User: The site on this phage S-adenosyl-L-methionine hydrolase mixes aromatic and aliphatic side chains with acidic ones, across strands and loops. What chemical problem does that pose?

Expert: Covering nonpolar surface is favorable, but taking water from nearby carboxylates is costly unless they get new partners. A binder must manage both while fitting the shape. Nothing here comes from an assay: all structures and binding effects are a model's predictions.

User: The target sequence is: MQRHLIYCGLDSQAMDNDQADQLVRDLAIKHFPNGHTIHEATGRWAGAFGACDELTLIVEVWEVNGFNKPTIGRFALDYKDQAQQEAVVILTVPCESVVI

The starting nanobody is: QVQLQESGGGSVQAGGSLTLSCAASGYTRSIREMGWFRQAPGKENEGVAAINVRKGTPTYADSVKGRFTISRDNAKDTVYLRMNSLKPEDTAIYYCASINAKTVPMPPHMYWGQGTQVTVSS

Backbone model:
Amino acid sequence: MQRHLIYCGLDSQAMDNDQADQLVRDLAIKHFPNGHTIHEATGRWAGAFGACDELTLIVEVWEVNGFNKPTIGRFALDYKDQAQQEAVVILTVPCESVVI
Amino acid sequence: QVQLQESGGGSVQAGGSLTLSCAASGYTRSIREMGWFRQAPGKENEGVAAINVRKGTPTYADSVKGRFTISRDNAKDTVYLRMNSLKPEDTAIYYCASINAKTVPMPPHMYWGQGTQVTVSS
Repeated sequence: MQRHLIYCGLDSQAMDNDQADQLVRDLAIKHFPNGHTIHEATGRWAGAFGACDELTLIVEVWEVNGFNKPTIGRFALDYKDQAQQEAVVILTVPCESVVI
Repeated sequence: QVQLQESGGGSVQAGGSLTLSCAASGYTRSIREMGWFRQAPGKENEGVAAINVRKGTPTYADSVKGRFTISRDNAKDTVYLRMNSLKPEDTAIYYCASINAKTVPMPPHMYWGQGTQVTVSS
């Protein structure tokens, strides 16, 4: 089983944070209608005056043996293009799960 | 790689004005923030002003708020620092800097210009 985390930073030249937030949520429904989880987060790095923050949505999708990798790639490219992002990070983690 | 070229430094009397500019070239699409630092003789580097390239949001050091304005020309990858009501304590070498990151959570990289001297006489 694989767990995919797609890091969607919301700062954009094309739209404001509220618009980027809605775009991520709409694209997640379009590409992952069978289910996904969205984590609200803050990305942080060193800026000129200490920490610089970027609101971030992390879209989490689970799959077995990379079956949905093309769909994950299409989501990431779709967001990257519409929100004019330079890059989108996809983290893929092998995992085991137990349902109780 | 990003290259930064400052211009607009010089000498002015107290109360005067100067505008610094910094032109970025190279892989400018990864720039998240551009700004200005300064180093006065015998002092540490300090941040002066910065602008978030994607959102256009400026940030200022307390010592320059209301006197300095940072702005960006999106078409030219150039930032400007308009400095009004200059004081002798504003005398320093002013450095342009860019903070580059492709996306969260990737680590940033910082690029620096060569600096331009600003001298404010009493």

Numbering is sequential along each chain, without an antibody scheme. What's the binding outcome of the binder mutations R32S in CDR1 and T59S in CDR2?

Expert: The starting design has no reliable pose, so its contacts are unknown. The prediction is a reduction against the parent sequence, meaning the best design so far. The mutant has no dependable pose either and is dropped.

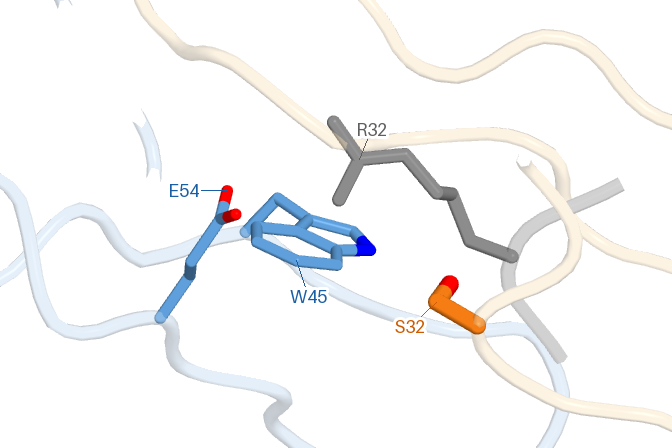
R32S near target Trp45 and Glu54, with the old side chain gray, the new one orange and target residues blue. Only one of the repeated predictions is pictured each time, with dashes for its possible hydrogen bonds; only those that persist from model to model count as bonds in the text.

User: True or false: with E33K in CDR1 and K102E in CDR3, the binder no longer binds as well as the parent sequence.

Expert: True, it is predicted to bind less well. With no trustworthy pose, neither charge reversal can be interpreted.

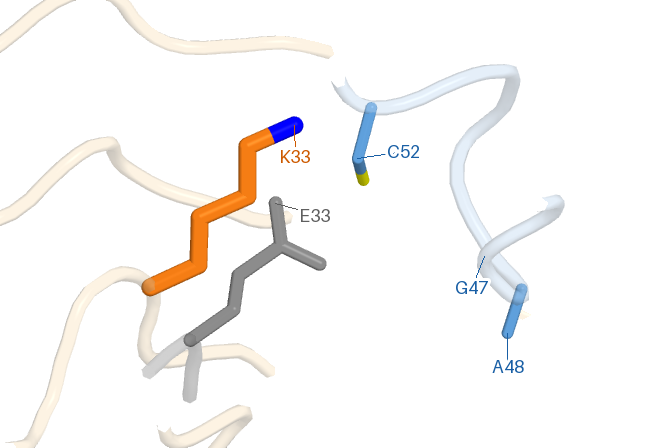
E33K with target Gly47, Ala48 and Cys52.

User: Does K55S, in CDR2, reduce the binder's affinity?

Expert: Yes, computed affinity seems to decrease. A positive charge is removed, but placement is too uncertain to name a lost partner.

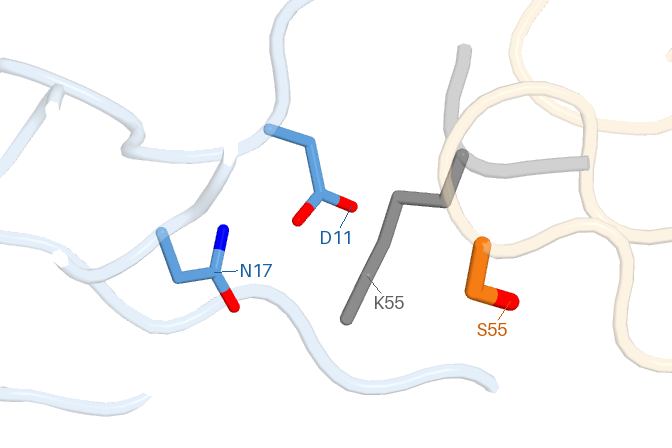
K55S with target Asp11 and Asn17.

User: Does the mutant combining R32K, R54G and A101S, one in each CDR, lose affinity?

Expert: Yes, predicted affinity is lost, again without reliable contacts to explain it.

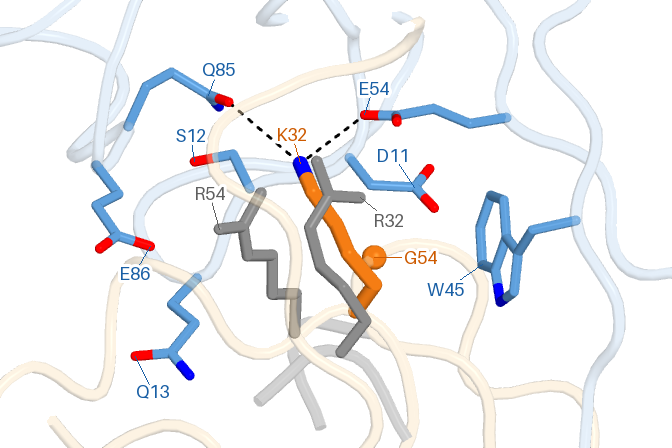
R32K and R54G with target Asp11, Gln13, Trp45, Glu54 and Glu86.

User: Do N52K and K55R, both in CDR2, compromise binding?

Expert: Yes, they compromise modelled binding, and the pose stays unresolved. The starting design remains the parent sequence.

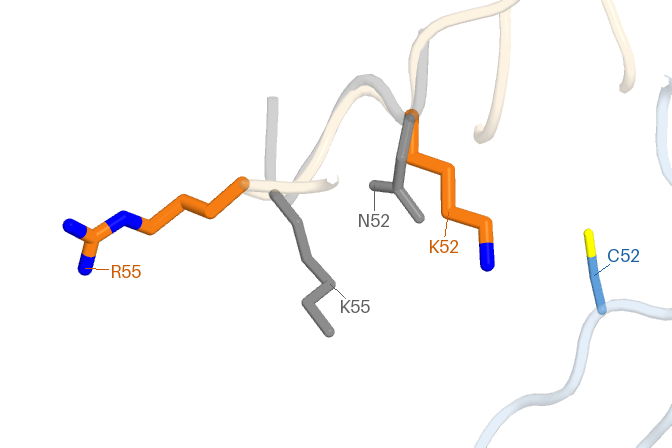
N52K and K55R near target Cys52, with the old binder laid onto the new pose.

User: What's the outcome of A101K with P105L, in CDR3?

Expert: A predicted improvement, and both join the parent sequence. A credible pose appears, with Lys101 against target Trp45 and Leu105 against target Tyr7, Val89 and Leu91. Leucine plausibly suits that hydrophobic strand surface, while lysine's methylenes can cover an indole ring. Neither mutation can be credited alone.

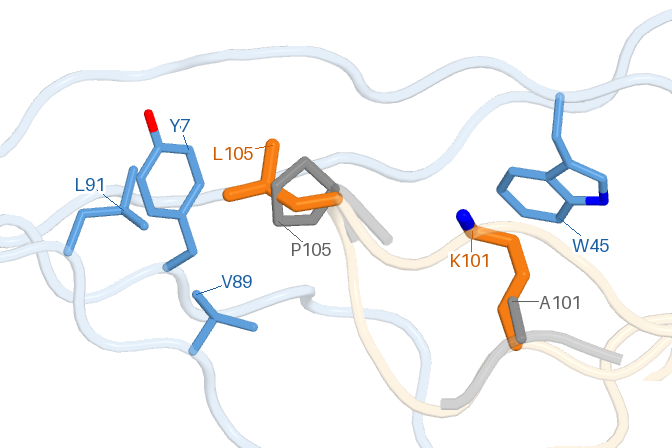
A101K and P105L with target Tyr7, Trp45, Val89 and Leu91.

User: Binder Arg54, in CDR2, rests against target Asp11. True or false: with R54A, binding falls below the parent sequence's.

Expert: False; it is expected to bind better now, and R54A is kept. Ala54 still touches target Asp11, which gains a salt bridge from binder Lys55. Removing the bulky arginine may make room for that pairing, outweighing lost contacts with target Glu86 and Gly47.

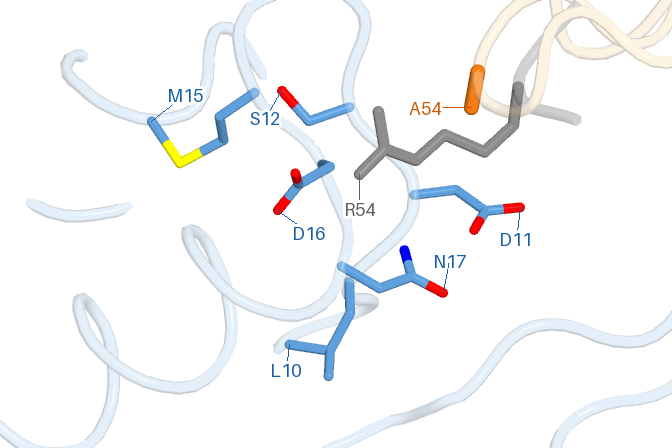
R54A with target Asp11, Ser12 and Asn17.

User: Binder Ser30 in CDR1 contacts target Glu86, and binder Lys102 contacts target Ala87. Does S30K with K102A reduce affinity?

Expert: Yes, predicted affinity drops sharply, and the pose becomes uncertain. Lysine may not fit where serine does, despite the nearby acid, but shortening residue 102 could also be responsible.

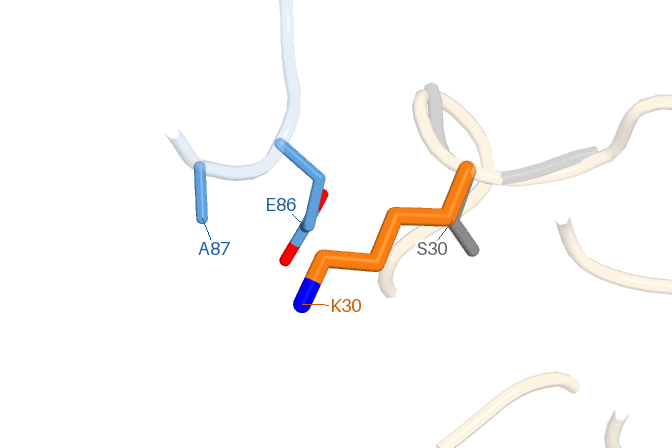
S30K near target Glu86 and Ala87, with the mutant laid onto the earlier design's pose.

User: Binder Asn52 only grazes target Trp45, and Met110 in CDR3 has no lasting contact. Does the N52R, M110W mutant lose affinity?

Expert: No, it gains computed affinity, and both mutations carry forward. Arg52 forms a salt bridge with target Asp11, lies against target Trp45 and Cys52, and hydrogen-bonds to the target's Asp53 backbone. Trp110 covers target Gly47 and Ala48. Arginine probably suits this mix of acid and aromatic, while tiny target residues let a broad ring approach. Either mutation could supply the gain.

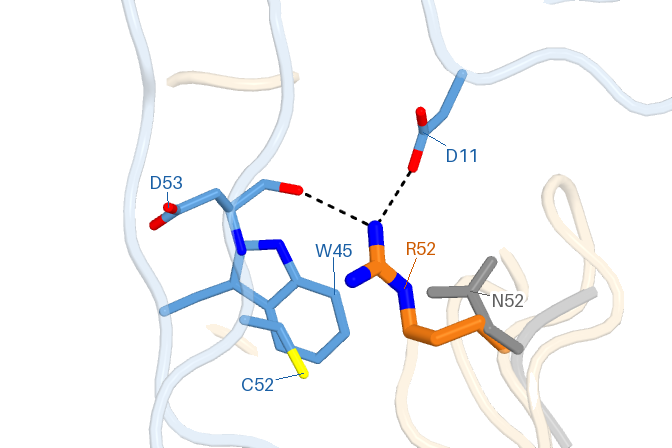
N52R with target Asp11, Trp45, Cys52 and Asp53.

User: Binder Glu33 hydrogen-bonds to the backbone of target Ala48. Does E33R compromise binding?

Expert: Yes, severely, in the prediction. Arg33 pairs with target Asp11 and takes over binder Arg52's contacts with target Trp45, Cys52 and Asp53. The two arginines seem to compete for one spot, and glutamate's backbone bond is gone.

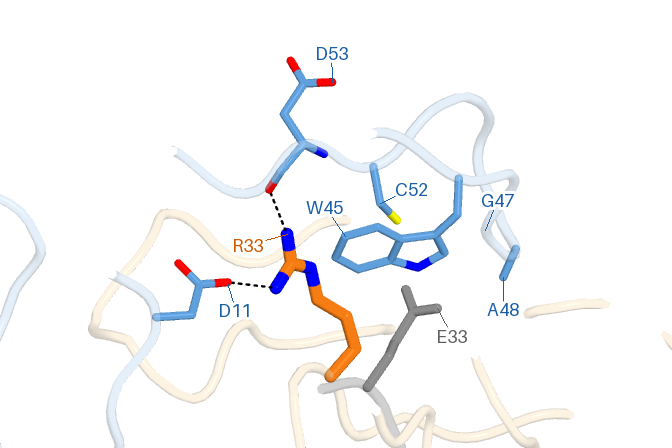
E33R with target Asp11, Trp45, Ala48, Cys52 and Asp53.

User: Tyr27 in CDR1 leans on target Glu86, binder Lys55 bonds with target Asp11 and Asn17, and Pro108 in CDR3 meets target Trp45. What's the outcome of Y27S, K55S and P108A together?

Expert: An improvement in modelled binding, so all three are kept. Ser27 just brushes target Glu86, Ser55 has no stable partner, and Ala108 still meets target Trp45. Binder Thr103 gains contact with target Val88, while binder Ile99 leaves target Trp45. These contacts don't readily explain the gain. K55S alone is unfavorable in the starting design; here binder Arg52 may make the lysine dispensable.

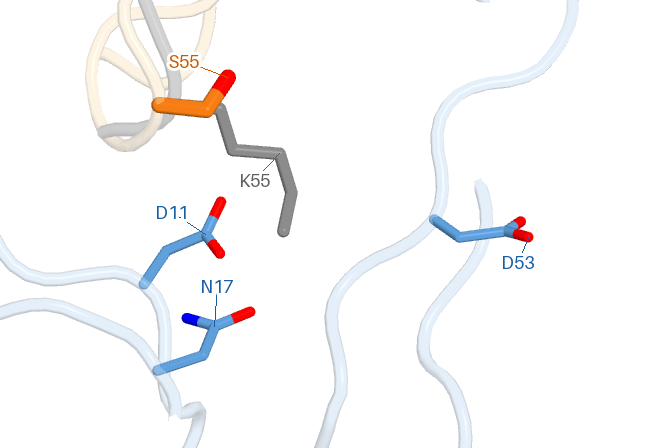
K55S with target Asp11, Asn17 and Asp53.

User: Binder Glu33 holds the target's Ala48 backbone, and Val104 in CDR3 sits against target Tyr7, Gly9 and Glu54. True or false: E33L with V104R weakens binding.

Expert: True, it is predicted to bind far less well, with no dependable pose. Leucine cannot make glutamate's hydrogen bond, and arginine may be too long for valine's place; either could matter.

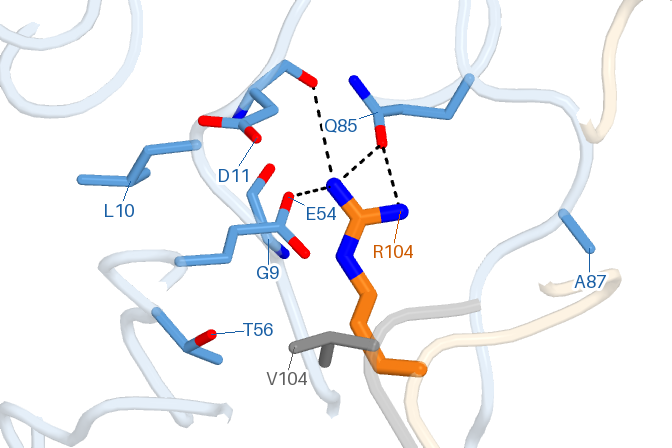
V104R with target Gly9, Asp11, Glu54 and Thr56.

User: Binder Arg32 lies against target Trp45 and forms a salt bridge with target Glu54. Does R32Y reduce affinity?

Expert: Yes, modelled affinity seems to decrease. Tyr32 touches both residues and hydrogen-bonds to target Glu54, suggesting that a neutral donor cannot fully replace the charge pair.

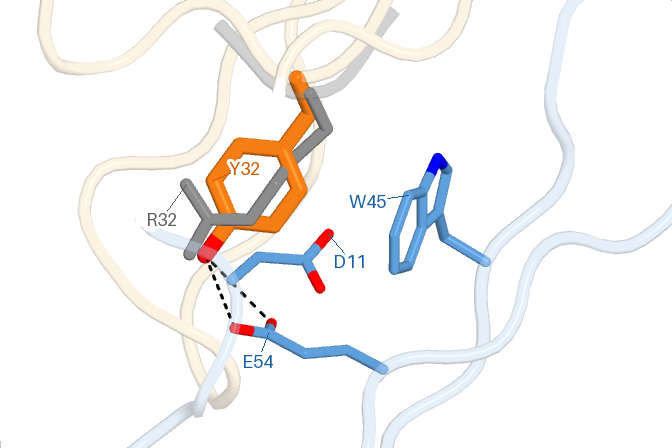
R32Y with target Asp11, Trp45 and Glu54.

User: Binder Arg52 engages target Asp11, Trp45 and Asp53, while binder Val104 meets target Tyr7, Gly9 and Glu54. Does the R52Q, V104P mutant lose affinity?

Expert: Yes, a large loss is predicted. Gln52 only skims target Cys52, and Pro104 touches target Gly9 and Thr56. The missing salt bridge and altered strand packing are both plausible causes.

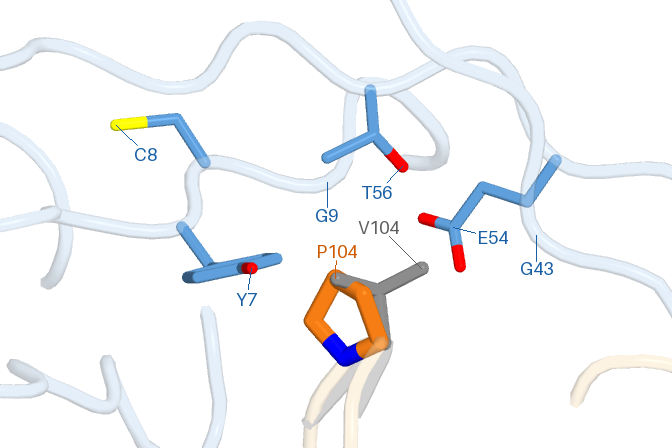
V104P with target Tyr7, Gly9, Glu54 and Thr56.

User: Binder Ser27 hardly reaches target Glu86, and binder Val104 has those same strand contacts. Does S27Y with V104Y compromise binding?

Expert: Yes, computed binding suffers greatly. Tyr27 finds no steady partner, while Tyr104 contacts target Gly9, Gly43, Glu54 and Thr56 but misses Tyr7. Binder Arg29 loses its packing against target Gln85 and Glu86. The larger ring at 104 may shift neighboring loops, though its effect isn't isolated.

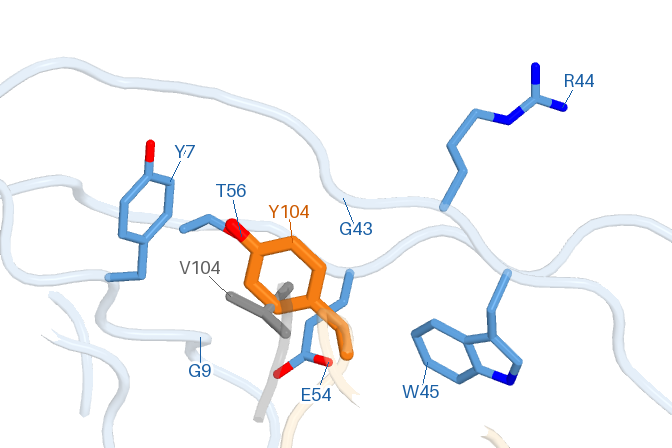
V104Y with target Tyr7, Gly9, Gly43, Glu54 and Thr56.

User: Binder Lys102 touches target Ala87. What's the binding outcome of K102Y?

Expert: No meaningful shift is predicted, so lysine stays. Tyr102 and binder Ser27 settle against target Glu86, while binder Thr103 and Val104 lose some contacts. The gains and losses may cancel.

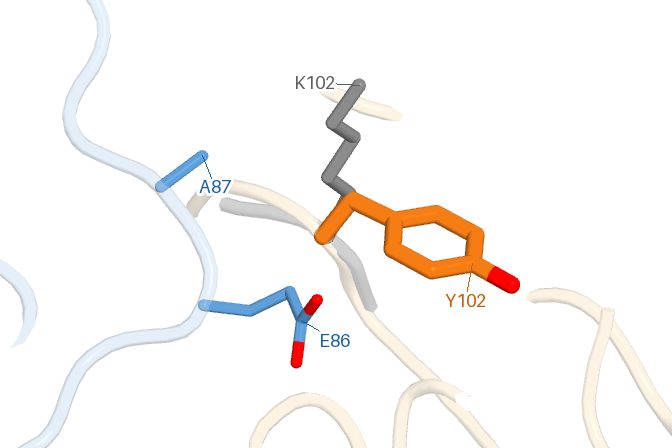
K102Y with target Glu86 and Ala87.

User: Binder Arg32 spans target Trp45 and Glu54, and binder Thr59 rests on target Phe49. True or false: with R32T and T59N, the binder no longer matches the parent sequence.

Expert: True, it is expected to bind much less well. Thr32 and Asn59 keep their aromatic neighbors, but the salt bridge to target Glu54 disappears, and binder Arg52 loses target Trp45 and Asp53. Losing Arg32 is a likely cause, given R32Y, although T59N may contribute.

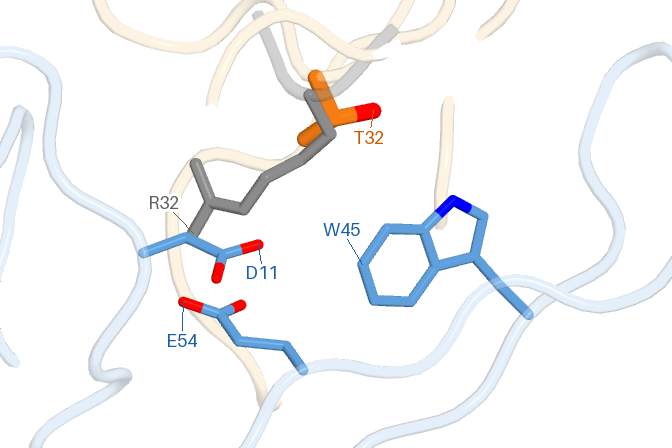
R32T with target Asp11, Trp45 and Glu54.

User: Which design comes out best?

Expert: The one carrying Y27S, N52R, R54A, K55S, A101K, P105L, P108A and M110W. It has a confidently modelled interface and is predicted to bind far better than the start.

Its sequence is: QVQLQESGGGSVQAGGSLTLSCAASGSTRSIREMGWFRQAPGKENEGVAAIRVASGTPTYADSVKGRFTISRDNAKDTVYLRMNSLKPEDTAIYYCASINKKTVLMPAHWYWGQGTQVTVSS

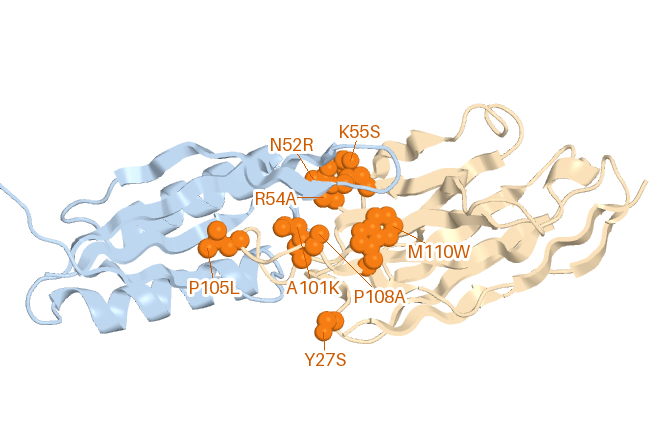
The final complex, with the target pale blue, the binder pale orange and side chains that differ from the start as orange spheres.

User: What does this target want from a binder?

Expert: The predictions favor arginines at binder positions 32 and 52, both touching target Trp45 while pairing with target Glu54 and Asp11, respectively. Binder Lys101 and Ala108 also meet that ring. Glutamate suits binder position 33, where it bonds to the target's Ala48 backbone, and alanine is preferred over arginine at binder position 54.

For nonpolar contact, the favored design puts Val104 and Leu105 on the strands around target Tyr7, and Trp110 over target Gly47 and Ala48, though that evidence comes from combined mutations. Binder Ala50, Thr59 and Ala61 surround target Phe49, and binder position 102 accepts lysine or tyrosine.

The predictions argue against replacing binder Arg32 or adding a competing arginine at 33 and, less certainly, against arginine, proline or tyrosine at 104. Positive charge appears useful where it can reach an acid without displacing a neighbor.